Biochemist: The target is a Streptomyces HEAT repeat domain-containing protein: MGTILKGMSRVRWHELTHAYGSAEEVPGRLSRVAWGDALTSASALSDLGLWLGELSVFDATTEAVPFLWDLAVTDAVANRSGVVQLLMTILEQANPPRLDVQYAAHQAVLDGRGLADRLADDEDPAVRAAAQDLMAAIDNHACEACRPA

The starting design is an 84-residue minibinder: MEELRERIKKELISIYWAIADAEDEDSEAVEELKERFFELLEKFFEIFGPNDPEAISFLKFSDYLFYDYFGPNDPRLLKLLRYR

Structure prediction before any mutation:
Amino acid sequence: MGTILKGMSRVRWHELTHAYGSAEEVPGRLSRVAWGDALTSASALSDLGLWLGELSVFDATTEAVPFLWDLAVTDAVANRSGVVQLLMTILEQANPPRLDVQYAAHQAVLDGRGLADRLADDEDPAVRAAAQDLMAAIDNHACEACRPA
Amino acid sequence: MEELRERIKKELISIYWAIADAEDEDSEAVEELKERFFELLEKFFEIFGPNDPEAISFLKFSDYLFYDYFGPNDPRLLKLLRYR
Repeated sequence: MGTILKGMSRVRWHELTHAYGSAEEVPGRLSRVAWGDALTSASALSDLGLWLGELSVFDATTEAVPFLWDLAVTDAVANRSGVVQLLMTILEQANPPRLDVQYAAHQAVLDGRGLADRLADDEDPAVRAAAQDLMAAIDNHACEACRPA
Repeated sequence: MEELRERIKKELISIYWAIADAEDEDSEAVEELKERFFELLEKFFEIFGPNDPEAISFLKFSDYLFYDYFGPNDPRLLKLLRYR
């Protein structure tokens, strides 16, 4: 397994926005989820939830989702089920998508469908349950663009 | 000294974008840039004080660079995070 969270520096976080302003602190919170102890990770994930999905989705949300998937599939991350729950929150907040930012955020979550399917068989029962809920949400989301022709 | 502040700020910005634009973020060259950035940011705090708003701003958008590099319990990272 290579270094997780590769490519975070290529995102111009300070030009992006979340629910409370500039997204400049988002990559620091992602890093704390990746390498922090359980308490540090839980606090960081709570911030990310409020900023990226619990109130609305934003351009920072879309950019953060690939990194959330990276965390969700990394065994060393302390709270992988919480990361999967955040991905589900983001999908549900952007469902049905009406605005361009909602289409972008929900698509970023959908791009990890294969990872969600893998996590639905994870050894950690909390991860399994969260991934199964996310899979159901992905399968049942209401998006005109995602419907078969 | 306003001139010194602006020179350090320009250098910090230049190093940050060199890291951000690197094709291989795992390279020795990027590791050296991260070391240089950390040292210069620490110097910025030493010269202008632990509460300098511009130094704190640089720390806020760049601290993620050091978690992977130093590790979450490295004394150098912990020292830097005290300024926040």

Where do they meet?

Structural biologist: The binder's first helix and the following loop face target residues K6, G7, S9, R10, R12 and H14. Its third helix lies across target M8, S9, E25, P27, S31, R32 and W35. All structures and outcomes here are computed predictions and may not reflect real binding.

Biochemist: Binder S57, in helix 3, has no steady target contact. Will S57H let the binder engage more strongly?

Structural biologist: No, far less strongly, by prediction. The variant has no reliable placement on the target, so contacts cannot explain why.

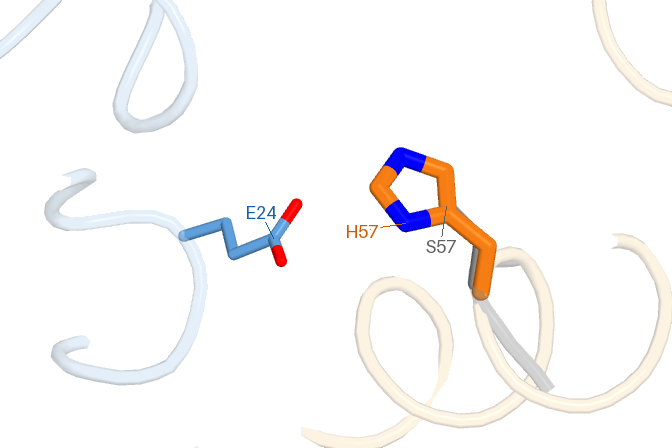
S57H near target E24, overlaid on the earlier pose, with the old side chain gray, the new orange and the target blue. Throughout, dashed lines are the polar contacts of just the one model drawn; the text counts only contacts that most of the models share.

Biochemist: Binder E23 makes a backbone hydrogen bond to target R10, D68 rests on target W35, and R84 pairs with target E25. Does E23D+D68P+R84M bind more tightly or more loosely?

Structural biologist: Neither; predicted binding is about the same. P68 still meets W35, while D23 and M84 only graze their partners. A new salt bridge from binder K60 to target E25 may compensate. The edits are not kept.

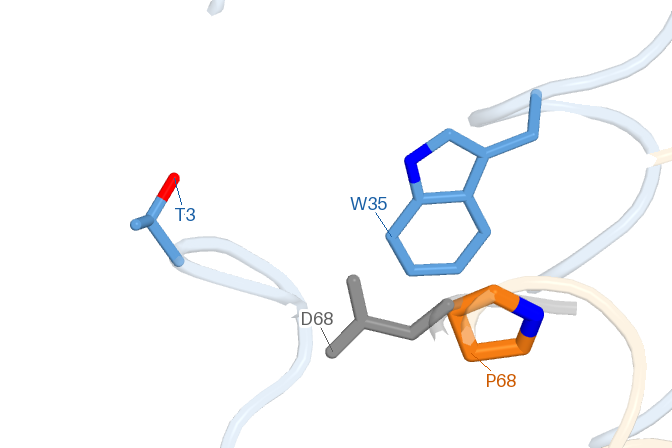
D68P with target T3 and W35.

Biochemist: What does Y64F+F70L+R84E do to affinity? Binder Y64 lies against target M8, S9 and P27, F70 has no steady contact, and R84 pairs with target E25 near target R29 and R32.

Structural biologist: It raises predicted affinity greatly, giving the best design so far. F64 keeps the same partners, L70 makes no steady contact, and E84 forms a salt bridge with R32. Replacing charge repulsion with attraction plausibly helps, as may a less polar ring, but the contributions cannot be separated.

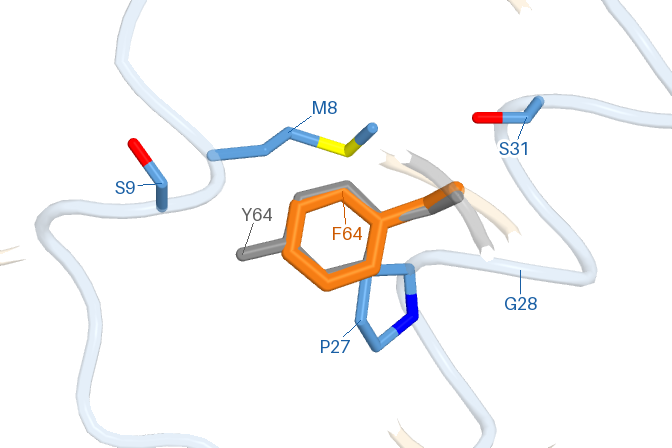
Y64F with target M8, S9 and P27.

Biochemist: Binder D63, in helix 3, forms a salt bridge with target R32. Is D63E likely to be harmful?

Structural biologist: No, it is predicted to be neutral, and is not kept. The longer acid retains the bridge and reaches target G28, while binder K60 pairs with target E25. Either acid seems to serve.

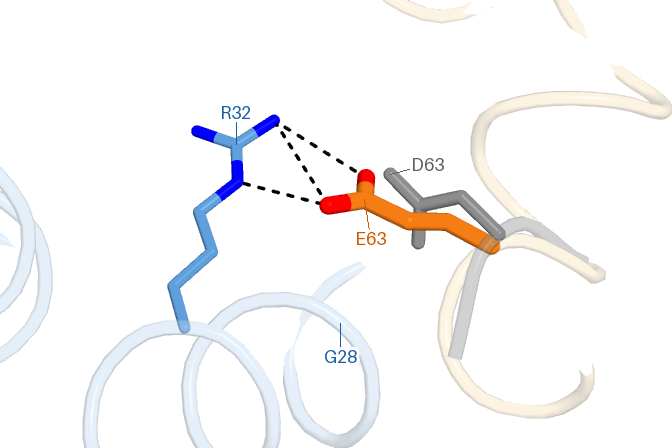
D63E with target G28 and R32.

Biochemist: Will E42D+F64H+L70F+E84R strengthen engagement? Binder E42 and L70 lack steady contacts, F64 covers target M8, S9 and P27, and E84 pairs with target R32.

Structural biologist: No, modelled binding is far weaker. H64 touches M8 and P27 and hydrogen-bonds to S9, but R84 has no steady partner, and binder W17 loses target H14. The lost salt bridge and the more polar ring are both plausible causes.

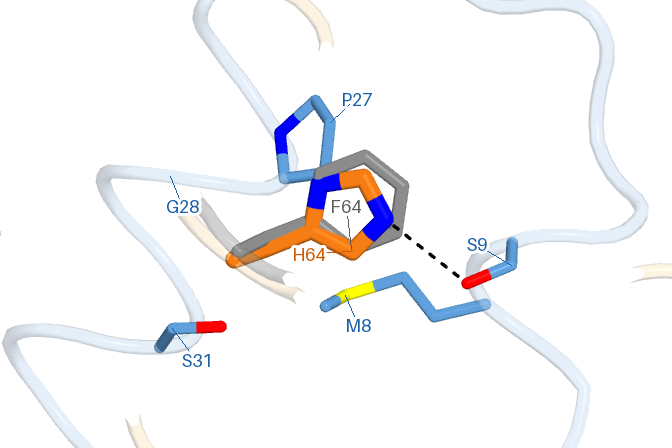
F64H with target M8, S9 and P27.

Biochemist: Binder loop residue E23 has that backbone bond to target R10. Is E23W tighter or looser than the best design so far?

Structural biologist: Much looser in the prediction, with no dependable docking position. Perhaps a bulky ring disturbs the loop, or the acid's charge matters beside this basic stretch of the target.

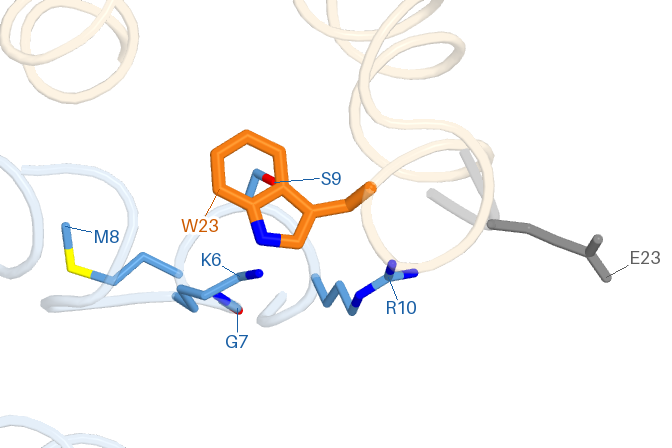
E23W overlaid on the earlier pose, with target K6 through R10.

Biochemist: Binder W17 contacts target R12 and H14, A20 grazes target S9 and R10, binder E25 meets target K6 and G7, and F64 covers its usual patch. What does W17Y+A20Y+E25T+F64H do to affinity?

Structural biologist: It sharply lowers predicted affinity. The complex becomes uncertain, and with several contact points altered together, no single edit can be blamed.

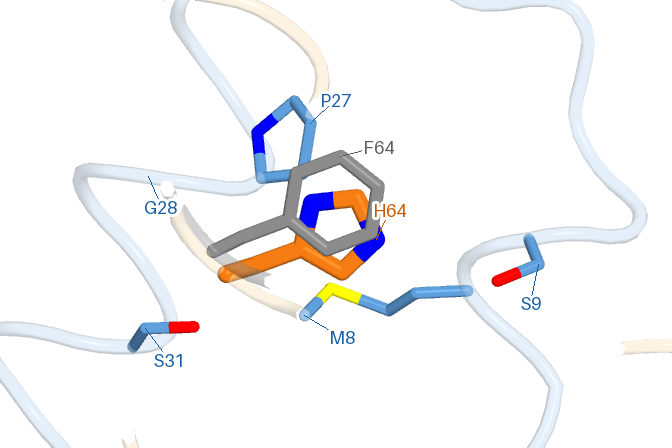
F64H with target M8, S9 and P27.

Biochemist: Is W17V alone likely to harm binding, given that this helix 1 tryptophan lies against target R12 and H14?

Structural biologist: Yes, it is predicted to be harmful. V17 makes no steady contact, probably because valine is too short to reach those side chains.

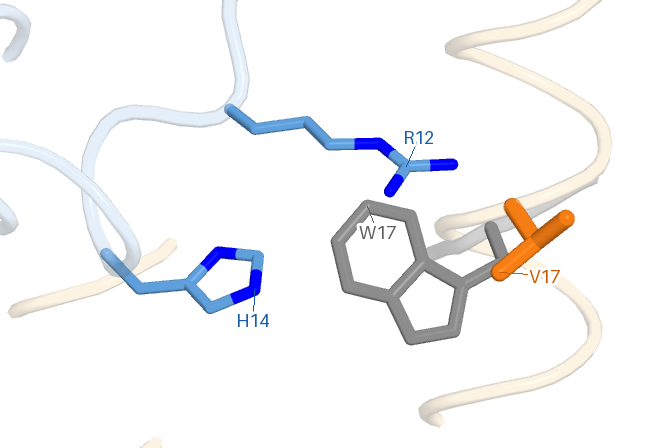
W17V with target R12 and H14.

Biochemist: Binder F61, in helix 3, leans on target H14. Will F61M let the binder engage more strongly?

Structural biologist: Yes, stronger binding is expected, and this becomes the best design so far. M61 settles against target E24; its flexible chain may fit there better than a rigid ring.

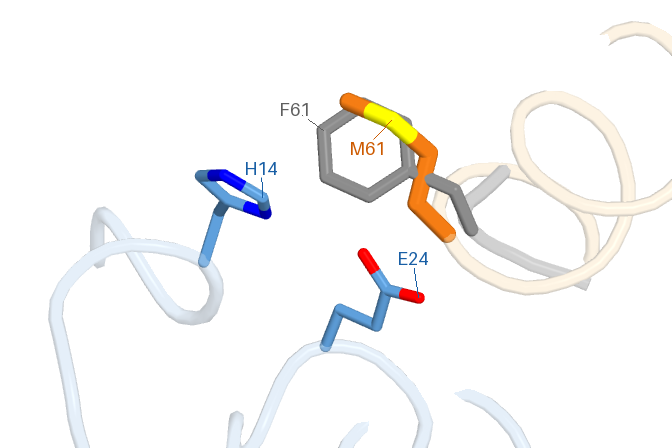
F61M with target H14 and E24.

Biochemist: Does E23D+E25L+D63P+F64L tighten or loosen binding? Binder E23 and E25 hold target R10, K6 and G7, while binder D63 pairs with target R32 and F64 covers target M8, S9 and P27.

Structural biologist: Predicted binding is far looser, and no convincing arrangement emerges. Proline removes an acid and could distort helix 3, though the other edits may also contribute.

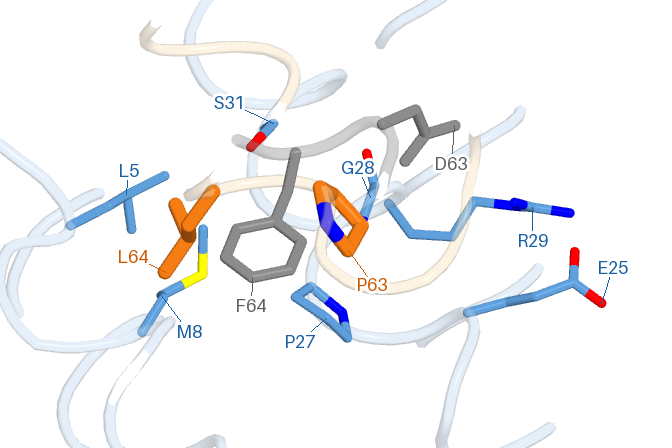
F64L+D63P overlaid on the earlier pose, near target M8, P27 and G28.

Biochemist: Binder A22 makes a backbone bond to target R10, F64 sits by target P27, and P72 touches target W35. How does A22D+F64N+P72Y affect affinity?

Structural biologist: Computed affinity falls steeply, leaving the binder's position unresolved. A small, polar asparagine may suit the largely nonpolar patch poorly, but either loop edit could matter too.

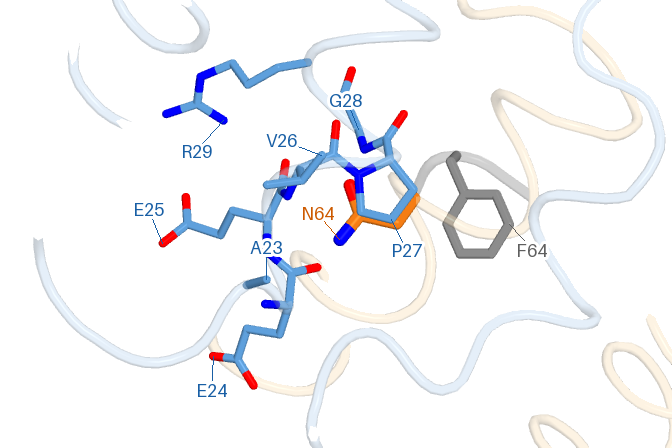
F64N overlaid on the earlier pose, with target A23 through R29.

Biochemist: Is D21K+F64M+E84I likely to hurt? Binder D21 grazes target R12, F64 covers target M8, S9 and P27, and E84 pairs with target R32.

Structural biologist: Yes, severe harm is predicted, with no trustworthy pose. Removing two acids near target arginines probably weakens attraction, and losing the aromatic ring may add to that.

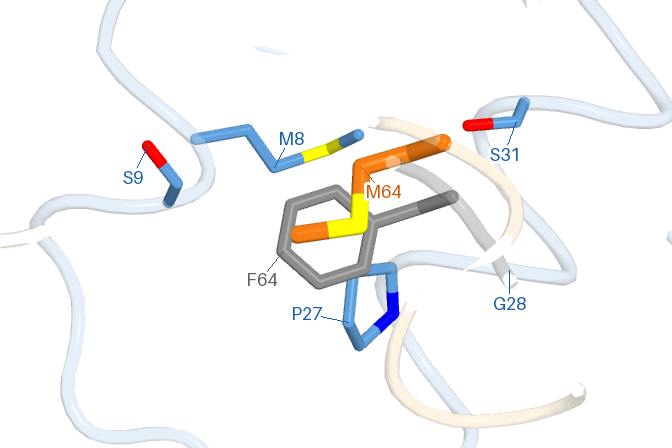
F64M with target M8, S9 and P27.

Biochemist: Binder Y67, in helix 3, rests against target S31 and W35. Will Y67T strengthen engagement?

Structural biologist: No, it is expected to weaken it greatly. T67 still touches W35 but loses S31, suggesting that threonine cannot cover the surface that the large ring spans.

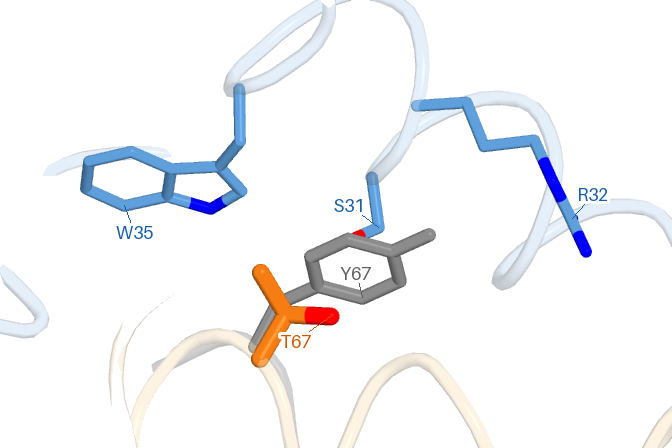
Y67T with target S31, R32 and W35.

Biochemist: Binder W17 now only brushes target R12, S57 brushes target E24, and binder A18 and F38 lack steady contacts. Does W17E+A18K+F38V+S57H bind more tightly or more loosely?

Structural biologist: More tightly, by prediction, making it the best design so far. H57 hydrogen-bonds to E24, E17 grazes R12, and K18 and V38 make no steady contact. The new bond may help, and tryptophan had little contact left to lose. Yet S57H alone fares badly in the starting design, so any benefit apparently depends on other edits.

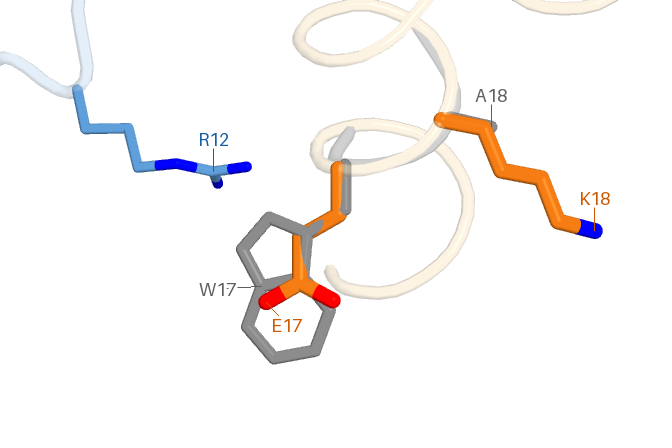
W17E+A18K with target R12.

Biochemist: What does F64W do to affinity, where the binder's phenylalanine meets target M8, S9 and P27?

Structural biologist: It lowers predicted affinity. W64 touches the same residues, so the contacts alone do not explain it; the larger ring may fit less comfortably.

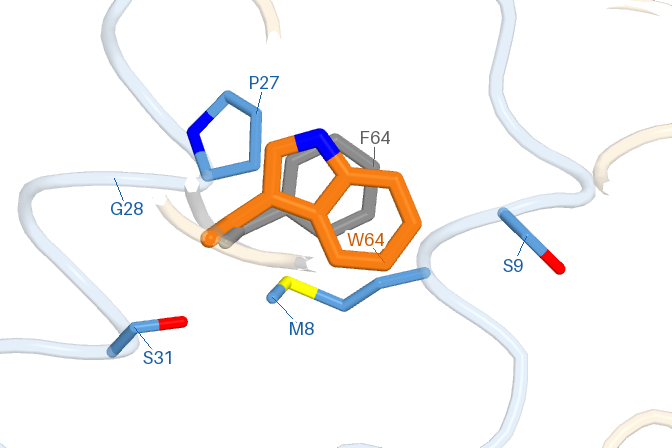
F64W with target M8, S9 and P27.

Biochemist: Is A20V+E23D+M61A+F64W likely to be harmful? Binder A20 skims target S9, R10 and R12, E23 bonds to target R10, M61 contacts target H14 and E24, and F64 occupies the same patch.

Structural biologist: Yes, a large loss is predicted. D23 and W64 keep their partners and V20 additionally skims target V11, but A61 loses H14, and binder E25 no longer rests against target K6. Reduced packing may compound the cost of F64W.

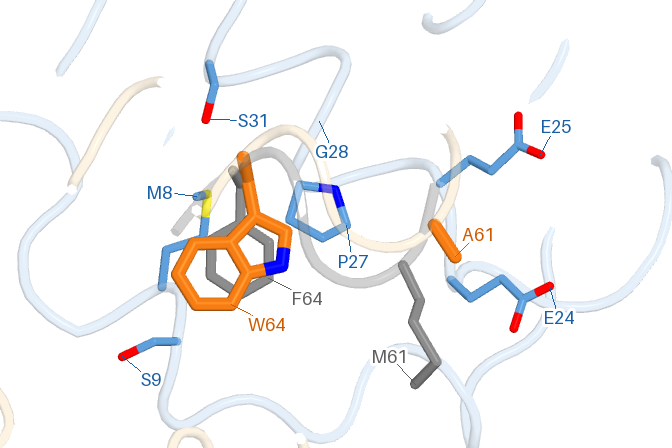
F64W+M61A with target M8, S9, E24 and P27.

Biochemist: Which design is best overall?

Structural biologist: The one carrying W17E+A18K+F38V+S57H+F61M+Y64F+F70L+R84E. It has a confidently modelled interface and is predicted to bind far better than the start: MEELRERIKKELISIYEKIADAEDEDSEAVEELKERFVELLEKFFEIFGPNDPEAIHFLKMSDFLFYDYLGPNDPRLLKLLRYE

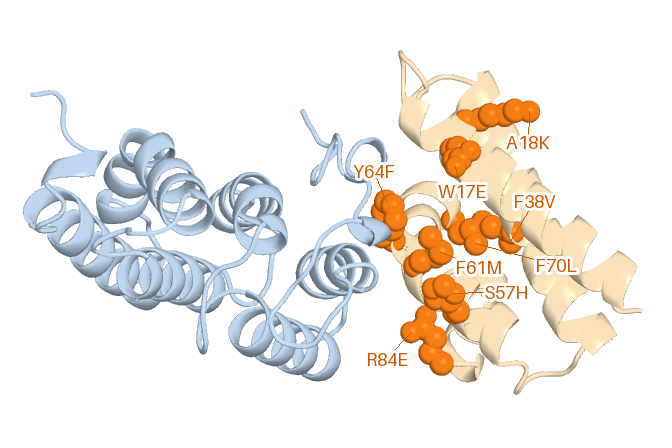
The final complex, with the target pale blue, the binder pale orange and side chains that differ from the start as orange spheres.

Biochemist: What does this target want from a binder?

Structural biologist: The predictions favor acids facing its basic residues: binder D21 at target R12, D26 at target K6, and D63 and E84 at target R32, with glutamate also tolerated at 63. The binder's loop adds backbone bonds from A22 and E23 to target R10, and its E25 bonds to target G7.

Along binder helix 3, they favor phenylalanine at 64 against target M8, S9 and P27, tyrosine at 67 across target S31, R32 and W35, and methionine at 61 against target H14 and E24. Histidine at 57 can bond to target E24, depending on the surrounding sequence.

They disfavor tryptophan at binder positions 23 or 64, threonine at 67, and valine replacing a well-packed W17. Polar or nonaromatic residues at 64 and arginine at 84 also look unfavorable, though that evidence comes only from combined edits.